A helical minibinder against an HxlR-type helix-turn-helix protein

The surface covered by the binder is formed by neighbouring helices of the target and the loop at the end of its chain. It mixes hydrophobic side chains with charged ones and exposed backbone. The target is a bacterial HTH hxlR-type domain-containing protein, and the binder is a 74-residue miniprotein. All structures and binding effects described here come from calculation rather than experiment.

Target sequence: MPVMNWRSNCPLSCALDVLGDKWSLLIVRDLFIHGSRTYSEFSESPEKISTNILAARLKLLTHLQLIKRVKPDSHRRGNAYELTDSGRALEPLLMAYGKWASRNLNQFNPGMTRL

Starting binder: MARRRRAPRWRRRLYRRARRLVRRVERNPNVSPRVVREARREYRRLLKREGEVSLAVDFGLGRLIRFAKKALAQ

Backbone model:
């Protein structure tokens, strides 16, 4: 029962097969910042992830055990998601993306916020 | 010097949540003084940058909130 069709056995290629879209690392970002988020709360993201893309990415990231569904306490409605330890291990990658972008893309987007 | 951006409502809510959790850590006799000092120090560092739109600040808030929750769960 394959979860992914891997393009090759190169670890960078494998990481891109999972996280190389425009959305998966932003989902991780929001979960790291907020702790947990419900499906509808992901729509508060400034990048405005479409519901079809969000549903597909949450399903994949869950199957690969980077995030997990949690039942919120009695005060919240709907399922929420949290990072697993595996998903939390992506923090240095996210910071490296931000650092590289701040150093190398600022001239192309002068409005970019500082890291 | 670039003009500071106004913090979005969710970021202000994160600061309030962090503050509330750190106060609970401070008041909990089962939390070691070292852990209390660390939570306090991190909150003060983040508070100095309140109002900034910064990935590092946002991640720092997330990390502090998780740290405080773990301390209270012990």
């Amino acid at each position: 029962m394959p979860v992914m069709n891997w393009r090759s056995n190169c670890p960078l290629s494998c990481a891109l097969d999972v996280l190389g879209d425009k959305w998966s690392l932003l989902i991780v970002r929001d979960l790291f910042i907020h702790g947990s988020r419900t499906y509808s709360e992901f729509s508060e993201s400034p990048e405005k992830i479409s519901t079809n893309i969000l549903a597909a990415r949450l399903k994949l990231l869950t199957h690969l055990q980077l995030i997990k569904r949690v039942k919120p306490d009695s005060h919240r409605r709907g399922n929420a998601y949290e990072l697993t330890d595996s998903g939390r291990a992506l923090e240095p990658l996210l910071m490296a993306y931000g650092k590289w972008a701040s150093r190398n893309l600022n001239q192309f987007n002068p409005g970019m916020t500082r890291l | 010097m670039a003009r500071r951006r106004r913090a979005p409502r969710w970021r202000r809510r994160l600061y309030r949540r962090a503050r509330r959790l750190v106060r609970r850590v401070e008041r909990n006799p089962n939390v070691s003084p070292r852990v209390v000092r660390e939570a306090r120090r991190e909150y003060r560092r983040l508070l100095k940058r309140e109002g900034e739109v910064s990935l590092a600040v946002d991640f720092g808030l997330g990390r502090l909130i998780r740290f405080a929750k773990k301390a209270l769960a012990q």

In the starting model, the binder's first helix lies beside target H34, a binder loop runs along target T113 and L115, and the third helix faces the patch around target F32, I33, L94 and M95. Each variant is made from the best design so far, the incumbent, and compared with it.

E50Y alters a binder loop glutamate that has no lasting contact with the target. When it is introduced into the incumbent, predicted binding is weakened. The tyrosine hydrogen-bonds to target E91 and rests against E91, P92 and M95, but the binder shifts. It finds new contacts with target I33 and K99 while losing the hydrogen bonds from its R17 and S54 to the target backbone, a trade that appears unfavourable.

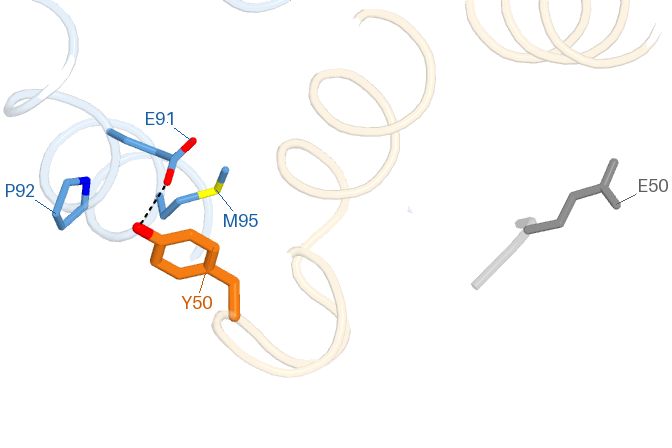
E50Y near target E91, P92 and M95, with the old binder laid onto the new pose; in all close-ups the old side chain is gray, the new one orange and target residues blue. In every panel, a dashed line is a polar contact in that particular model; the description keeps to bonds found in a majority of the models.

S54D replaces a loop serine that hydrogen-bonds to the backbone of target L115. Given this mutation, the binder is predicted to bind far worse, and it can no longer be placed reliably on the target. Aspartate cannot donate a hydrogen bond as a hydroxyl can, and its charge may be unwelcome near backbone oxygens.

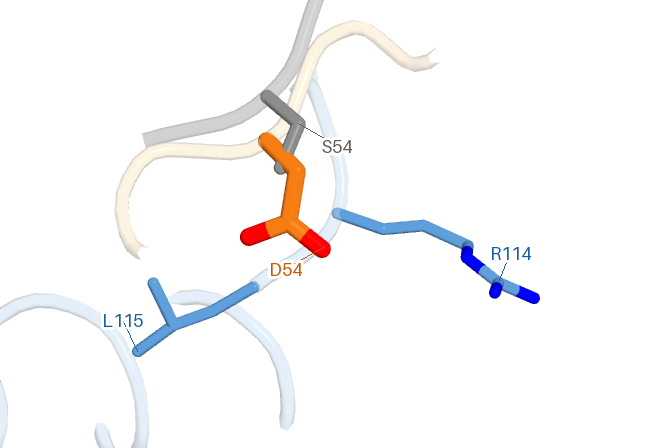
S54D with target R114 and L115.

D58V changes a third-helix aspartate that rests against target I33. Following the mutation, the complex is predicted to be much less stable, with no dependable binding geometry. A hydrophobic neighbour evidently does not guarantee that a hydrophobic replacement will suit. The aspartate may serve a polar role within this arginine-rich binder, and valine is also a poor helix former.

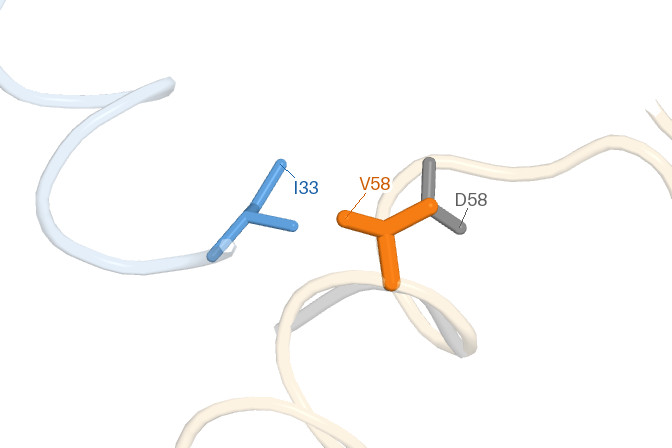
D58V beside target I33, with the variant laid onto the earlier design's pose.

F59E falls in the third helix, where the phenylalanine touches target R29, F32, I33, E91, L94 and M95. Here, predicted binding suffers severely, and the binder's position becomes uncertain. The likely cause is that a carboxylate is costly to bury among hydrophobic side chains, particularly near the like charge of E91.

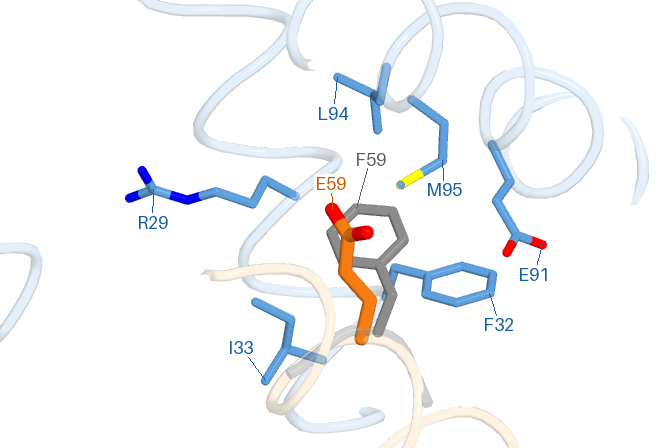
F59E among target R29, F32, I33, E91, L94 and M95, with the variant laid onto the earlier design's pose.

W10Y exchanges the first-helix tryptophan that leans on target H34 for another aromatic residue. Upon this change, the complex is expected to form less readily. Tyrosine still reaches H34, so the contacts alone do not explain the loss, though its smaller ring may cover the surface less well.

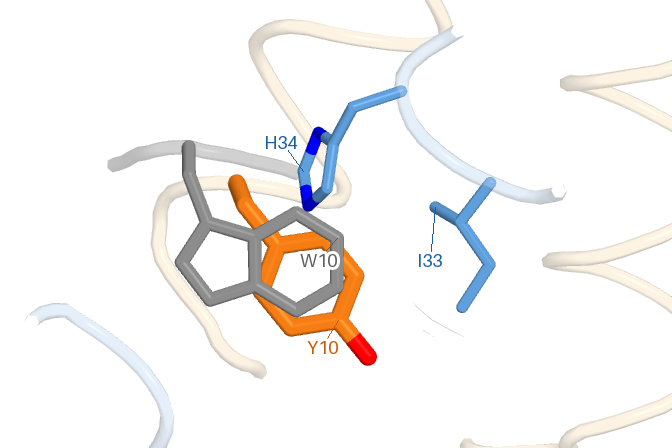
W10Y with target I33 and H34.

L14F enlarges a first-helix leucine that only grazes target I33 and H34. The variant shows a loss in predicted affinity. The ring makes fuller contact with both, and binder R66 reaches target F32, but binder R17 loses its hydrogen bond to the H34 backbone. The extra bulk may disturb how the helix sits.

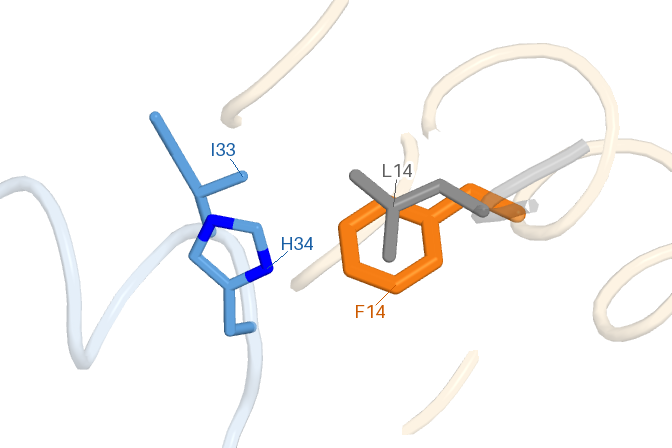
L14F with target I33 and H34.

R5L changes an arginine in the binder's opening loop that makes no persistent target contact. When it is introduced, predicted binding is essentially unchanged. The leucine finds no steady partner either, as suits a position outside the interface. The starting design remains the incumbent.

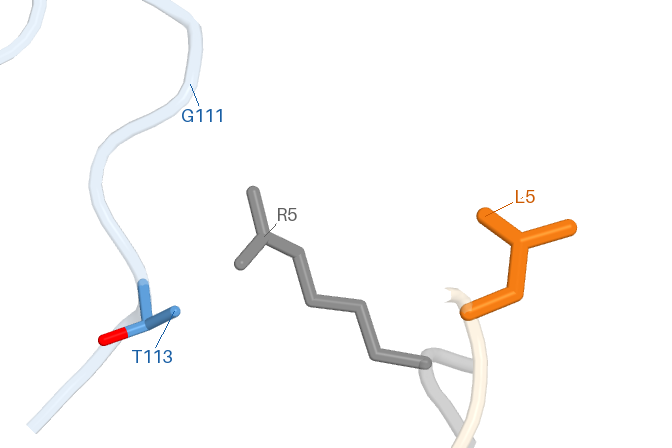
R5L with target G111 and T113.

L55Q affects a third-helix leucine lying against target R29, M95 and L115. With this mutation the binder is expected to bind worse, and the model settles on no trustworthy placement. Glutamine is of similar size, which suggests that the site needs a nonpolar surface and offers an amide little in return for shedding its water.

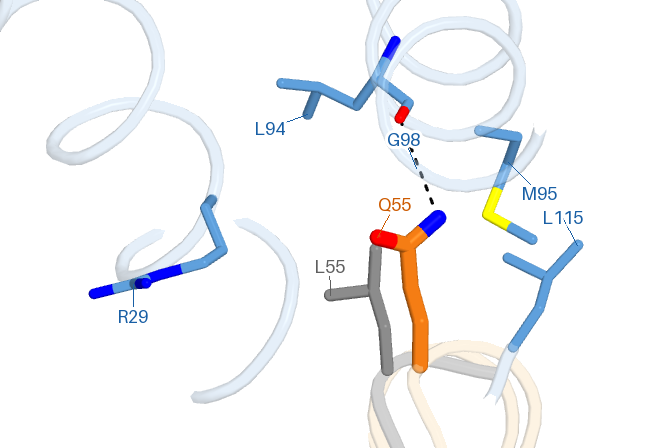
L55Q among target R29, L94, M95, G98 and L115.

R49D reverses the charge of a second-helix arginine that just brushes target L115. Following the mutation, the modelled complex is about equally stable. The aspartate makes no lasting contact, while binder E52 comes to rest on target R114. In this design the arginine seems to contribute little, and the mutation is not kept.

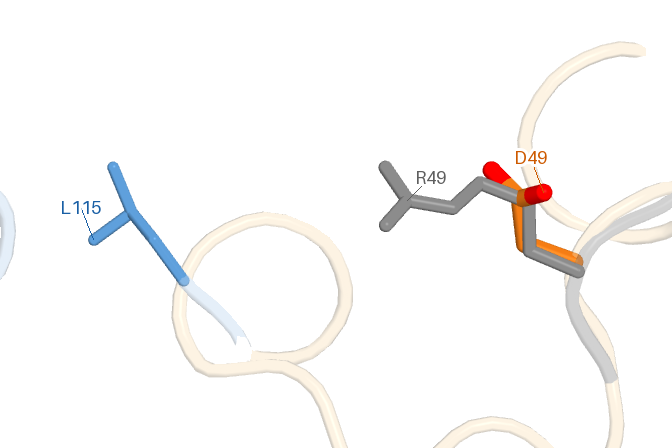
R49D with target L115.

R66H replaces a third-helix arginine that lies against target R88, bringing like charges close together. With this mutation, predicted binding improves. Histidine keeps the contact with R88 and adds a hydrogen bond, although binder L55 loses touch with target R29. Being mostly neutral and able to accept a hydrogen bond, histidine plausibly turns a repulsion into an attraction. The R66H design becomes the incumbent.

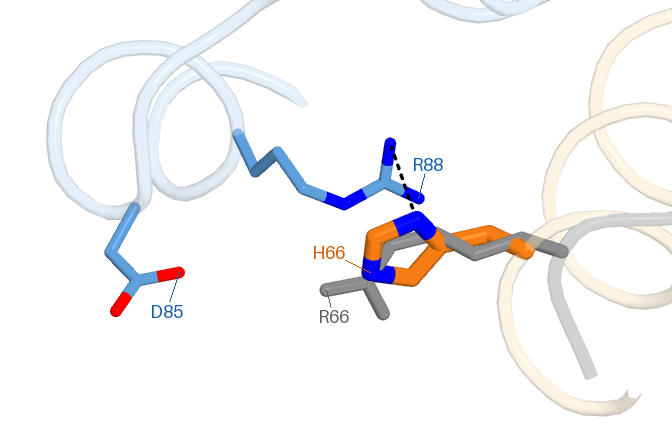
R66H with target D85 and R88.

V53S puts a hydroxyl in place of a loop valine that touches target T113. Upon this change, the complex is expected to form about as readily. Serine keeps the contact, so it does not appear to depend on a hydrophobic side chain. Valine is retained.

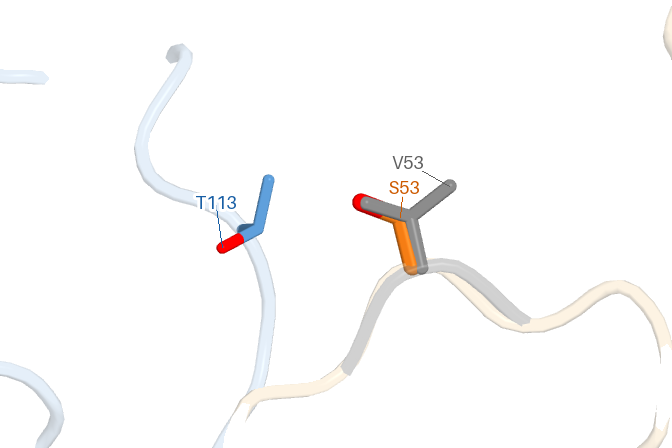
V53S beside target T113.

F59L exchanges the phenylalanine in the target's hydrophobic patch, which also touches target R29 and E91, for a smaller aliphatic residue. The variant shows a gain in predicted affinity. Leucine keeps F32, I33, L94 and M95 and gives up the charged neighbours. Around it, binder R49 gains a hydrogen bond to the L115 backbone, L55 trades M95 for R29, and A56 meets M95. Leucine probably preserves the hydrophobic burial that glutamate could not, while letting the helix seat more comfortably. The incumbent now carries F59L/R66H.

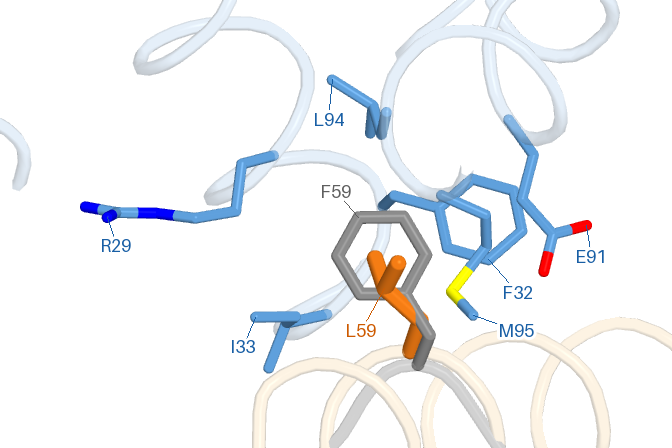
F59L among target R29, F32, I33, E91, L94 and M95.

R3K makes a conservative change in the opening loop, where the arginine has no regular target partner. When it is introduced into the incumbent, predicted binding stays much as it was. Lysine keeps the charge and likewise stays clear of the target, and the mutation is not carried forward.

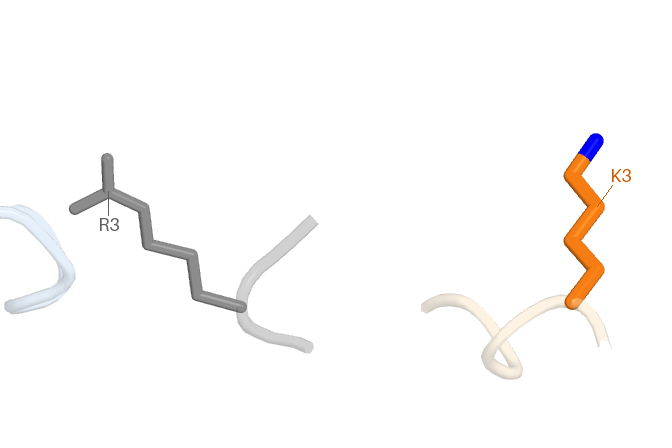
R3K, with the old binder laid onto the new pose and no target residue near enough to draw.

D58L returns to the aspartate beside target I33. Given leucine here, the binder is predicted to bind worse. The new side chain still touches I33, but binder W10 loses the contact it has with that residue in the incumbent. Since leucine forms helices well, helix propensity cannot account for both this result and that of valine. A polar role for aspartate, or crowding near I33, would fit both.

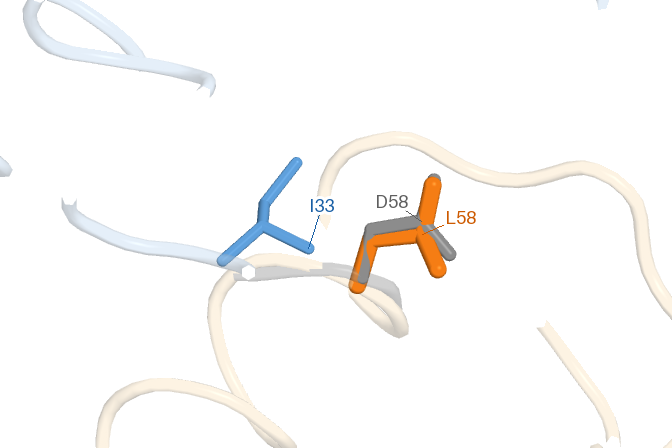
D58L beside target I33.

L14F is now tried in the F59L/R66H background, where the leucine lightly touches target I33. Following the mutation, the complex is predicted to be less stable. The ring again meets I33 and H34, and binder E52 gains a salt bridge to target R114. These added contacts do not explain the loss, but its recurrence suggests that the ring fits poorly here.

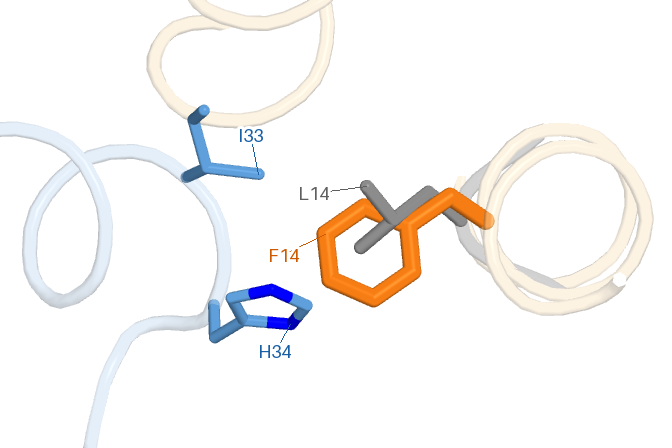
L14F in the F59L/R66H background, with target I33 and H34.

R63M removes the charge from a third-helix arginine that lies against target F32 and forms a salt bridge with target E91. In this case predicted binding suffers greatly, and no convincing arrangement of the complex emerges. Methionine can imitate the arginine's aliphatic stem but not its charged tip, which points to the salt bridge as an anchor.

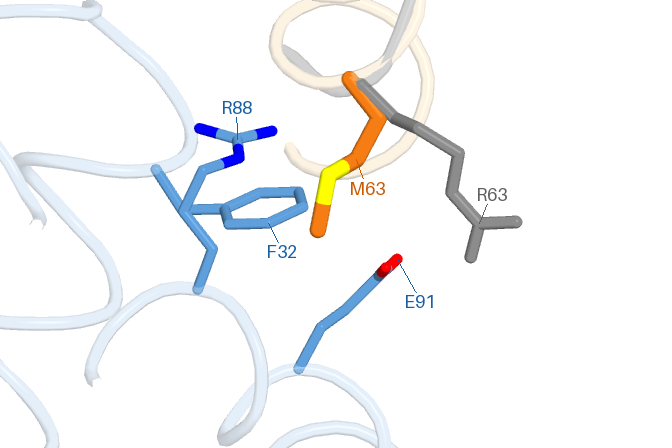
R63M with target F32, R88 and E91, with the variant laid onto the earlier design's pose.

A56F adds a ring to a third-helix alanine in contact with target M95 and L115. Upon this mutation, the complex is expected to form about as readily. Phenylalanine keeps those contacts and reaches target K99, but binder L55 loses L115. Gain and loss may cancel, and alanine stays.

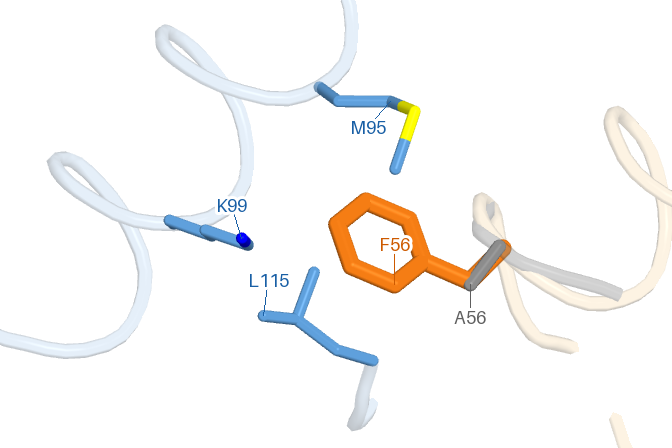
A56F with target M95, K99 and L115.

L59A shortens the leucine that sits among target F32, I33, L94 and M95. The variant shows a large loss in predicted affinity. Alanine reaches only F32, and M95 passes from binder A56 to L55. The methyl group probably leaves the patch underfilled, so the benefit of leucine over phenylalanine seems to be a matter of fit rather than smallness.

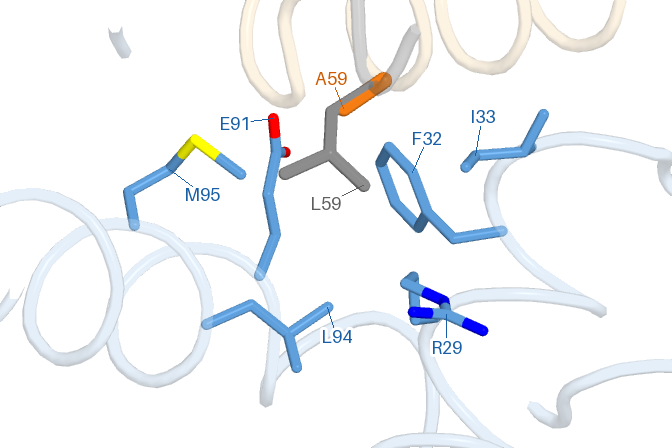
L59A among target R29, F32, I33, E91, L94 and M95.

The best design overall is F59L/R66H. It is predicted to bind far better than the starting design, and its interface is modelled with confidence.

Final binder: MARRRRAPRWRRRLYRRARRLVRRVERNPNVSPRVVREARREYRRLLKREGEVSLAVDLGLGRLIHFAKKALAQ

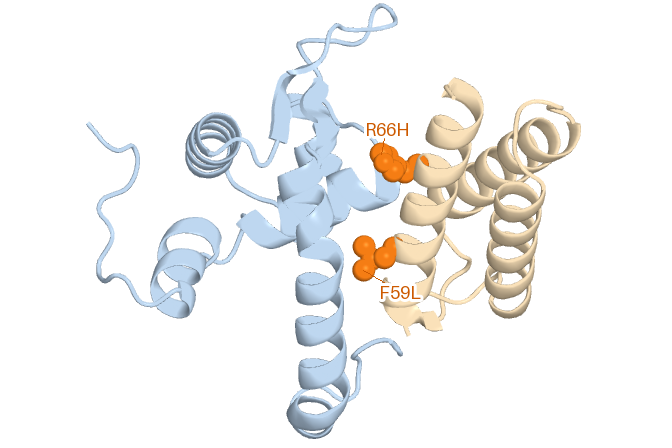
The whole final complex, with the target pale blue, the binder pale orange and the side chains that differ from the start as orange spheres.

The predictions favor an interface carried by the binder's third helix. Position 59 wants a medium-sized hydrophobic side chain for target F32, I33, L94 and M95: leucine is predicted to do better than phenylalanine, and alanine and glutamate far worse. Position 55 wants a nonpolar residue against target R29 and L115. At the charged rim, the models favor arginine at 63 to pair with target E91, and histidine, a hydrogen-bond partner without a fixed positive charge, at 66 opposite target R88.

The supporting positions favor serine at 54 for the target's L115 backbone, tryptophan at 10 against target I33 and H34, and aspartate at 58. Binder positions 3, 5, 53 and 56 tolerate the changes tried, as does 49 before it gains its backbone hydrogen bond. The predictions argue against a carboxylate at 54 or 59, hydrophobic replacements at 58 or 63, and aromatic bulk at 14 or 50, where new contacts come with weaker computed binding.